An isoleucine near the end of a helix stands out in this site on the flagellar FliJ protein of an unclassified Candidatus Epulonipiscium. It belongs to a small nonpolar patch, with lysines nearby and acidic residues farther along. The binder is a helical minibinder of 67 residues. Every structure and every effect on binding described here comes from computation, not from experiment.

Target sequence: MIKFKLQSILSLRENIEKVKQRDLADAFNYEDQCKARKNDIILQQDILSKTMTEKISGNVQASQIKHYNDYSKLLEMQLEEAERALEKAHEEVLAKQQSLVEAMKDRKIFESLKETHIQEQLTLEKHAEQVLLDEVVSFKYSTEGEEE

Starting binder: SAAERELRRVQGQFDEVLELLFQVNEAKAAVGPTPALQARSRGHNAELLRLWPRIVALHKQVQRERQ

Each round alters the parent sequence, meaning the best design so far, and is judged against it.

## Round 1: L18K + N45L

Binder L18, on helix 1, rests against target I65 and K66, while N45, on helix 2, only grazes target I56. Once L18K + N45L is in the sequence, predicted affinity is much lower. No reliable complex emerges, and the pair is dropped. A charge beside target I65 is a plausible cause, but the two changes are not separated.

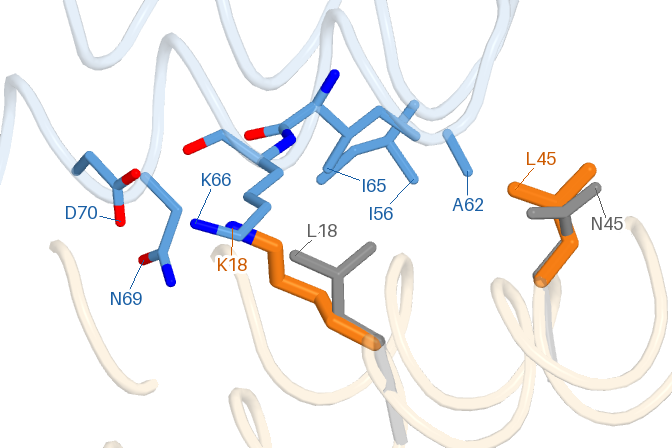
L18K + N45L laid onto the parent's pose near target I56, I65 and K66, with old side chains gray, new ones orange and target residues blue. Throughout, dashed lines are the polar contacts of just the one model drawn; the text follows the consensus of the predictions, so the two can differ.

## Round 2: W52L

Binder W52, on helix 2, covers target S49, M52, T53 and I56, hydrogen bonding to T53 and the S49 backbone. The modelled interaction between the target and the W52L variant suffers badly, and W52 stays. The variant cannot be placed with confidence, probably because leucine covers less surface and has no side-chain hydrogen bond donor.

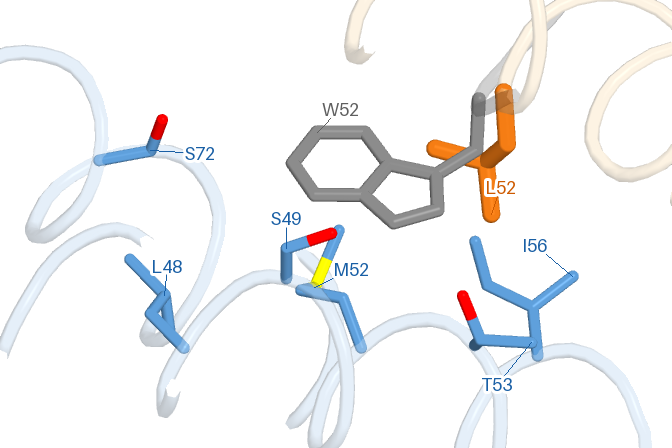
W52L laid onto the parent's pose, with target S49, M52, T53 and I56.

## Round 3: F22I

Binder F22, on helix 1, lies across target A62, S63 and K66. After F22I, the binder is predicted to hold the target about as tightly as the parent sequence does, and the change is not adopted. Isoleucine reaches only K66, and some contacts fade at binder Q11, W52 and V56. A smaller nonpolar side chain apparently suffices here.

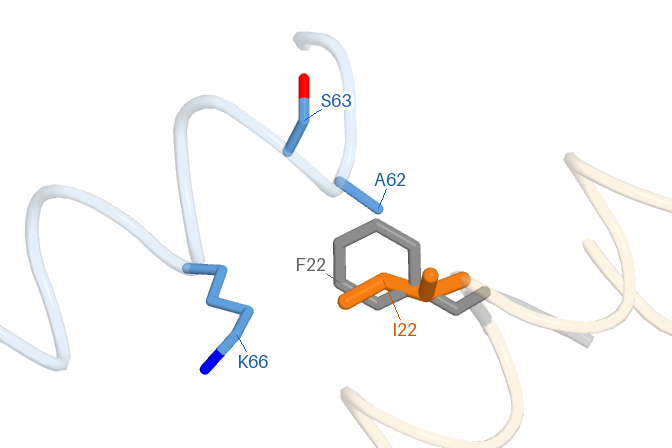
F22I beside target A62, S63 and K66.

## Round 4: F22E

F22E puts an acid in place of the same ring over target A62, S63 and K66. With it in place, the modelled binder appears to underperform the parent sequence, so F22 remains. Its binding geometry is uncertain. Glutamate could in principle pair with K66, but the comparison with isoleucine suggests that nonpolar contact matters more.

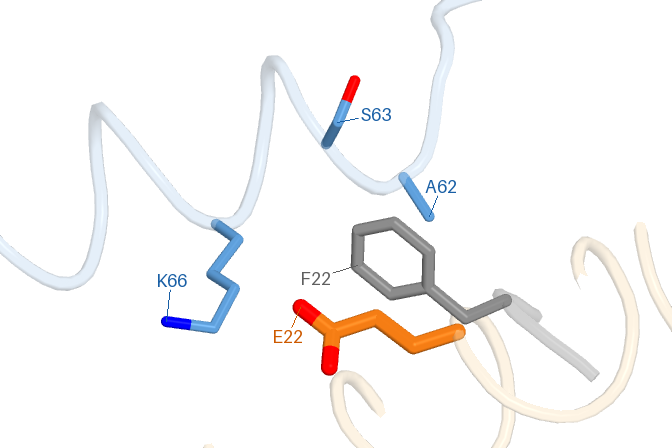
F22E with target A62, S63 and K66.

## Round 5: Q11N + Q63R

On helix 1, binder Q11 hydrogen bonds to target N69 and touches K73; on helix 2, Q63 hydrogen bonds to target Q45 and touches L79. Against the parent sequence, Q11N + Q63R is predicted to make a poorer binder and is set aside. No dependable pose results. Asparagine may be too short to reach N69, though this round alone cannot assign blame.

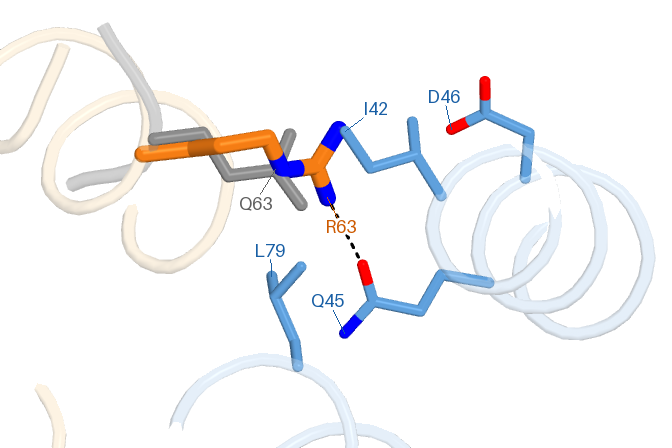
Q63R near target I42, Q45, D46 and L79.

## Round 6: F14Y

Binder F14, on helix 1, sits among target M52, I56, I65 and N69. F14Y is expected to weaken the complex greatly and is discarded. The variant has no convincing placement. Tyrosine adds only a hydroxyl, so this largely nonpolar pocket probably lacks either room or a partner for it.

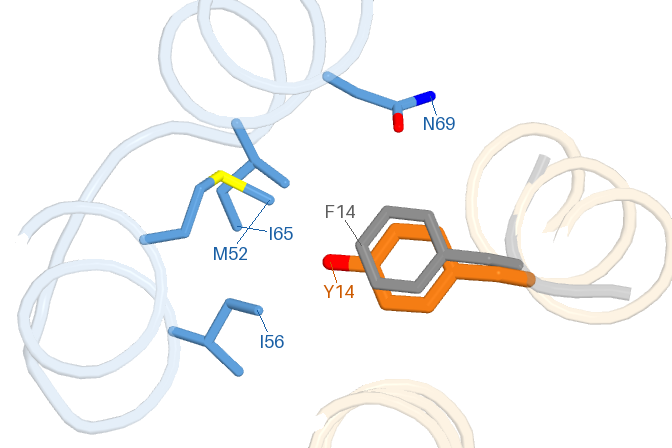
F14Y laid onto the parent's pose among target M52, I56, I65 and N69.

## Round 7: P53K

Binder P53 follows W52 in helix 2 and makes no consistent contact with the target. With P53K in the sequence, computed affinity is higher, and the variant becomes the parent sequence.

The lysine makes no lasting contact either. Elsewhere, binder Q11 leaves target N69 and K73 to hydrogen bond with E76, binder N45 bonds to the target I56 backbone, and binder F14 loses target M52. Proline lacks the amide hydrogen that a regular helix needs, so removing it may let helix 2 settle better.

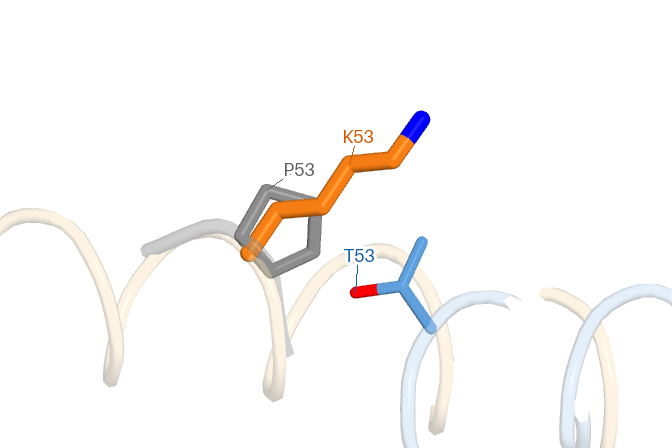
P53K with target T53.

## Round 8: L18R

L18R places a long, positive side chain where leucine meets target I65 and K66. The predicted interaction with the target suffers severely, and L18 is retained. No trustworthy pose is found. As the lysine of round 1 also hints, a cation probably fits poorly between a hydrophobic residue and another positive charge.

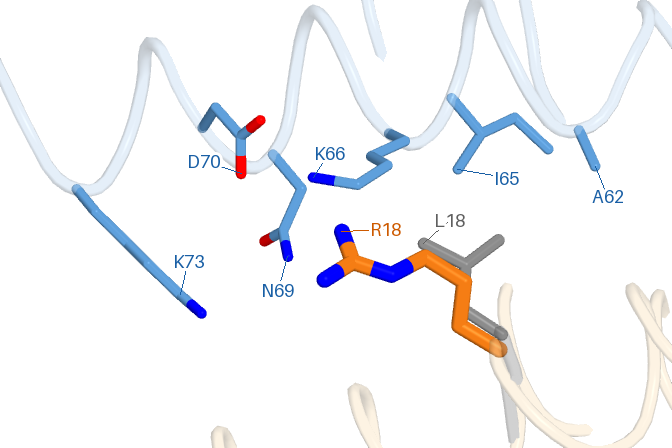
L18R laid onto the parent's pose near target A62, I65, K66 and N69.

## Round 9: L49M

Binder L49, on helix 2, leans on target I56. After L49M, the binder is expected to hold the target far more loosely than the parent sequence does, so leucine stays. Methionine touches target T53, I56 and S57, and binder F14 regains target M52. These added contacts do not explain the loss.

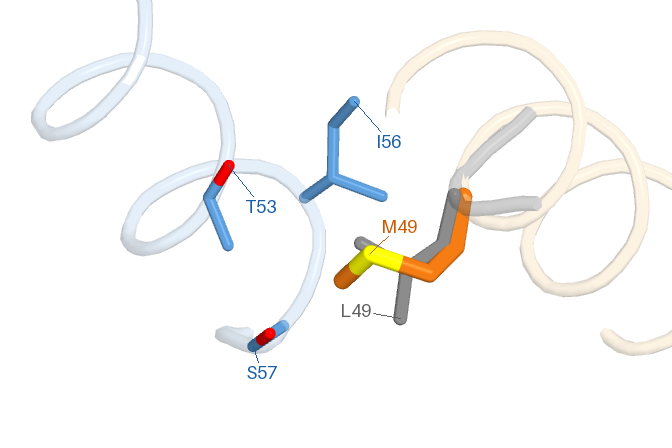
L49M beside target T53, I56 and S57.

## Round 10: L48F

Binder L48, also on helix 2, just brushes target I56 and I65. With L48F in place, the modelled binder falls far short of the parent sequence, and the change is dropped. The complex is poorly defined. A rigid ring may be too bulky here, since light contact need not mean spare room.

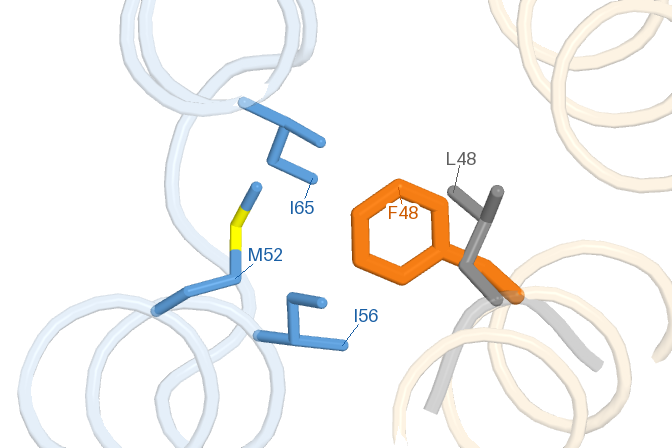
L48F laid onto the parent's pose near target M52, I56 and I65.

## Round 11: L21E + N45R

Binder L21, on helix 1, contacts target A62, while binder N45 hydrogen bonds to target N59 and the I56 backbone. Against the parent sequence, L21E + N45R is predicted to make a better binder, and both changes are carried forward.

R45 hydrogen bonds to the backbone of target V60, in a loop, and lies against I65. E21 hardly reaches A62. Binder R66 gains a salt bridge to target E80, while binder L49 loses target I56. Arginine's long stem and polar tip plausibly suit a nonpolar patch bordered by exposed backbone, but neither change can be credited alone.

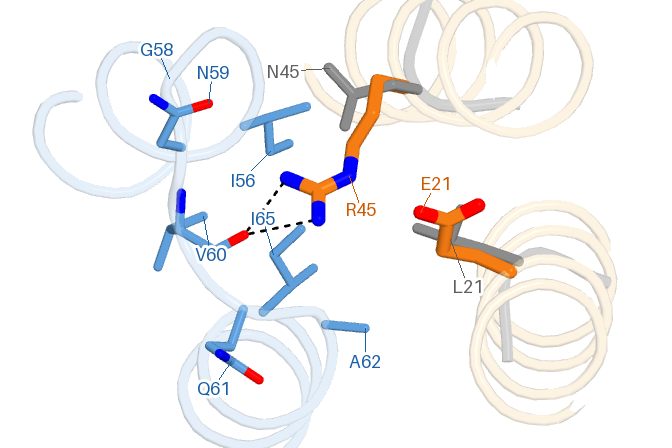
L21E + N45R around target I56, N59, V60, A62 and I65.

## Round 12: Q11R

Binder Q11 now hydrogen bonds to target E76. Q11R is expected to leave the strength of the complex essentially unchanged and is not kept. Arginine forms a salt bridge with target E76, hydrogen bonds to N69 and S72, and touches K73. Meanwhile, binder H59 moves its hydrogen bond from target E76 to Q45. The cost of immobilizing and desolvating arginine may offset its new bonds.

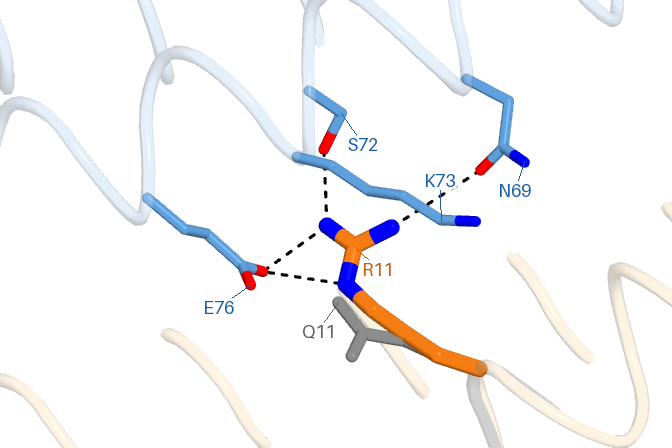
Q11R with target N69, S72, K73 and E76.

## Round 13: Q63R

In the current parent sequence, binder Q63 rests on target I42 and L79. Once Q63R is introduced alone, predicted affinity is higher, and the change is kept. Arginine preserves both contacts and adds a hydrogen bond to target Q45 and a salt bridge to D46, which likely explain the gain. This casts suspicion on Q11N in round 5, although the surrounding sequence has since changed.

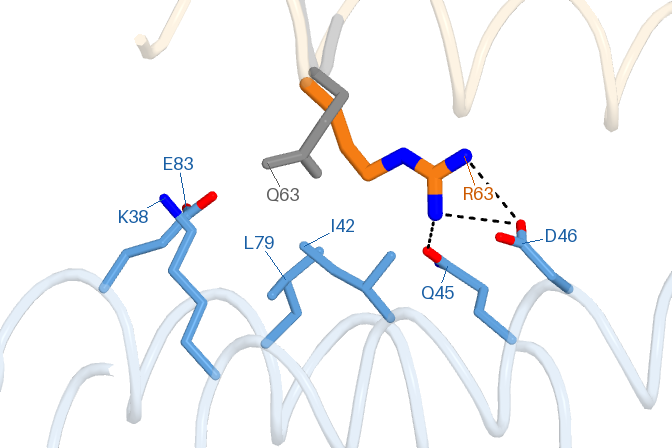
Q63R among target I42, Q45, D46 and L79.

## Round 14: W52K

Binder W52 now spans target S49, M52, T53, I56 and S72, with its hydrogen bonds intact. The computed interaction between the target and the W52K variant suffers heavily, and tryptophan stays. Lysine touches only S49 and M52, without those bonds; binder V56 also loses target S49, and binder R63 loses target L79. Together with W52L, this suggests a need for the broad indole ring.

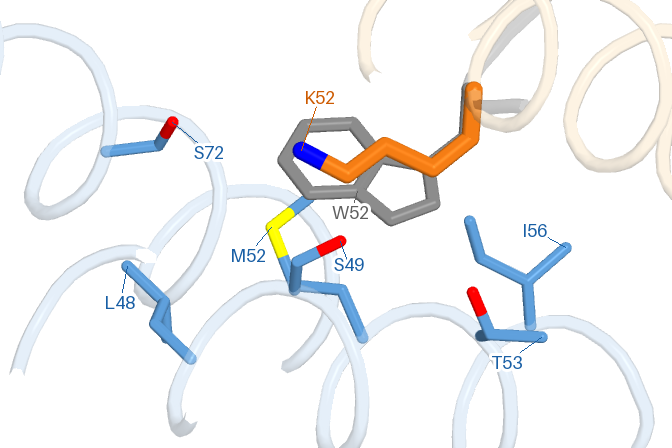
W52K with target S49, M52, T53, I56 and S72.

## Round 15: R66H

Binder R66, at the end of helix 2, forms salt bridges with target E80 and E83. After R66H, the binder's predicted hold is about as tight as that of the parent sequence, which is retained. Histidine touches and hydrogen bonds to E83 alone. These peripheral salt bridges may contribute little because water competes for the charges.

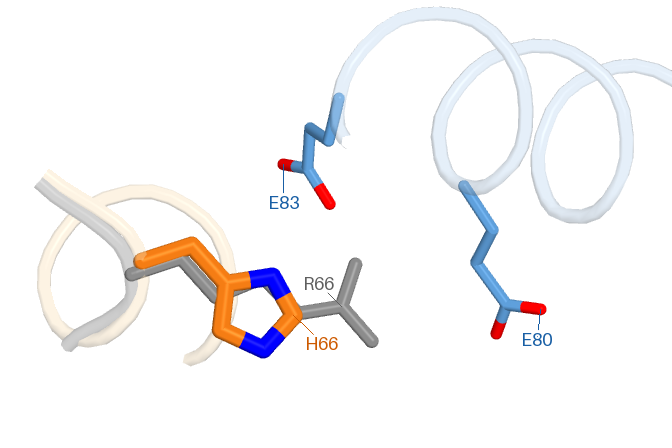
R66H beside target E80 and E83.

## Round 16: F14I

Binder F14 currently contacts target I56, I65 and N69. With F14I in place, the binder is predicted to underperform the parent sequence, so F14 remains. Isoleucine keeps only N69. Binder Q11, L48 and L49 lose contacts with target E76, I56 and T53, respectively, and binder E4 approaches the like-charged target E80. New contacts from binder L7 and Q11 apparently do not compensate. Phenylalanine probably reaches deep enough without bringing tyrosine's hydroxyl.

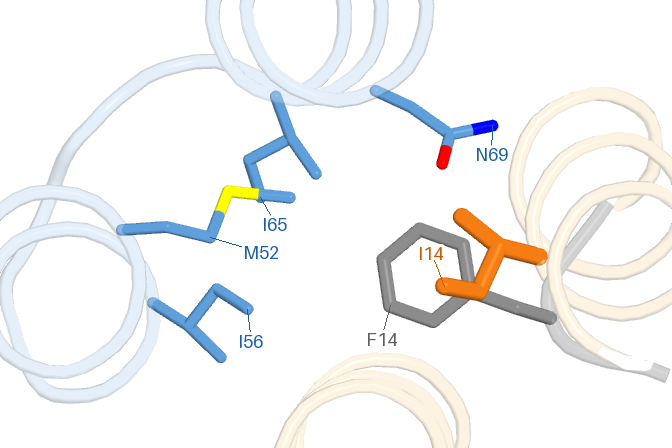
F14I among target M52, I56, I65 and N69.

## Round 17: H59F + R63Q

On helix 2, binder H59 touches and hydrogen bonds to target E76, while binder R63 engages target I42, Q45, D46 and L79. Against the parent sequence, H59F + R63Q is predicted to give a poorer binder and is dropped. F59 still touches E76, and Q63 still touches I42 and L79, but their polar bonds are gone. Undoing round 13 could explain the loss, leaving the effect of H59F uncertain.

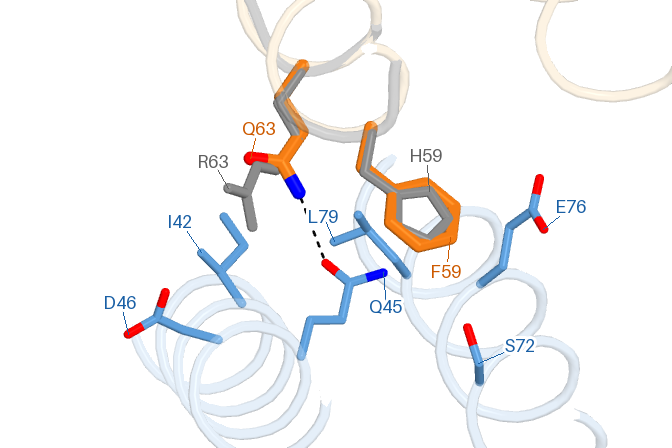
H59F + R63Q near target I42, Q45, D46, E76 and L79.

## Round 18: N25Q

Binder N25, on helix 1, makes only glancing contact with target A62. N25Q is expected to leave the complex about as strong as before and is not adopted. Glutamine touches target Q61 and A62, hydrogen bonding to Q61 and the A62 backbone. At this edge of the site, such bonds may merely replace bonds to water.

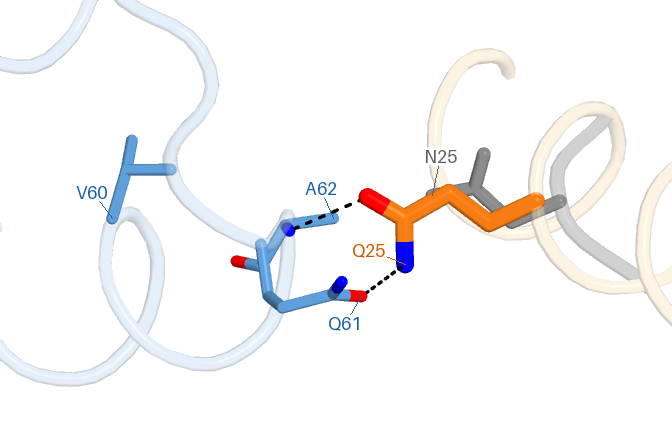
N25Q beside target V60, Q61 and A62.

## What the predictions favor

The best design carries L21E + N45R + P53K + Q63R. It is predicted to bind far better than the starting binder, with a confidently modelled interface.

Final binder: SAAERELRRVQGQFDEVLELEFQVNEAKAAVGPTPALQARSRGHRAELLRLWKRIVALHKQVRRERQ

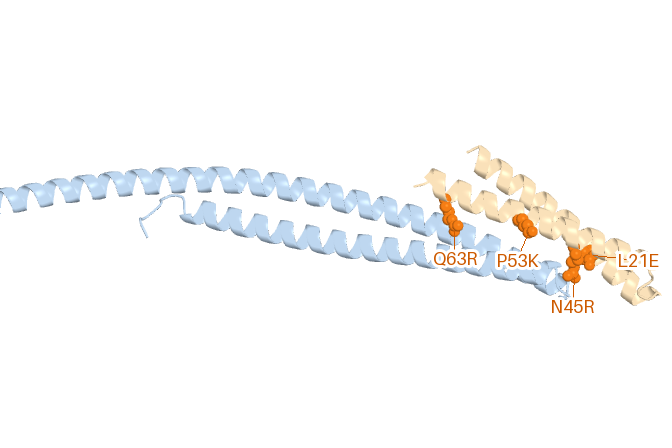
The final complex, with the target pale blue, the binder pale orange and side chains that differ from the start as orange spheres.

The predictions favor a closely fitted nonpolar core around target I56 and I65: phenylalanine at binder position 14, leucines at 18, 48 and 49, and tryptophan at 52, which also hydrogen bonds to target S49 and T53. Binder position 22 accepts either phenylalanine or isoleucine.

Around that core, they favor arginine at binder position 63, facing target Q45 and D46, lysine over proline at binder position 53, and binder R45 toward the target loop, tested only together with E21. Binder Q11, D15, H59 and R66 supply further polar contacts, though D15 is untested and positions 11 and 66 each tolerate a polar substitute. Extra hydrogen bonds at 11 or 25 bring no clear predicted gain.

The changes to avoid in the binder are positive charge at 18, an acid at 22, a hydroxyl or shorter side chain at 14, a ring at 48, methionine at 49 and loss of the indole at 52.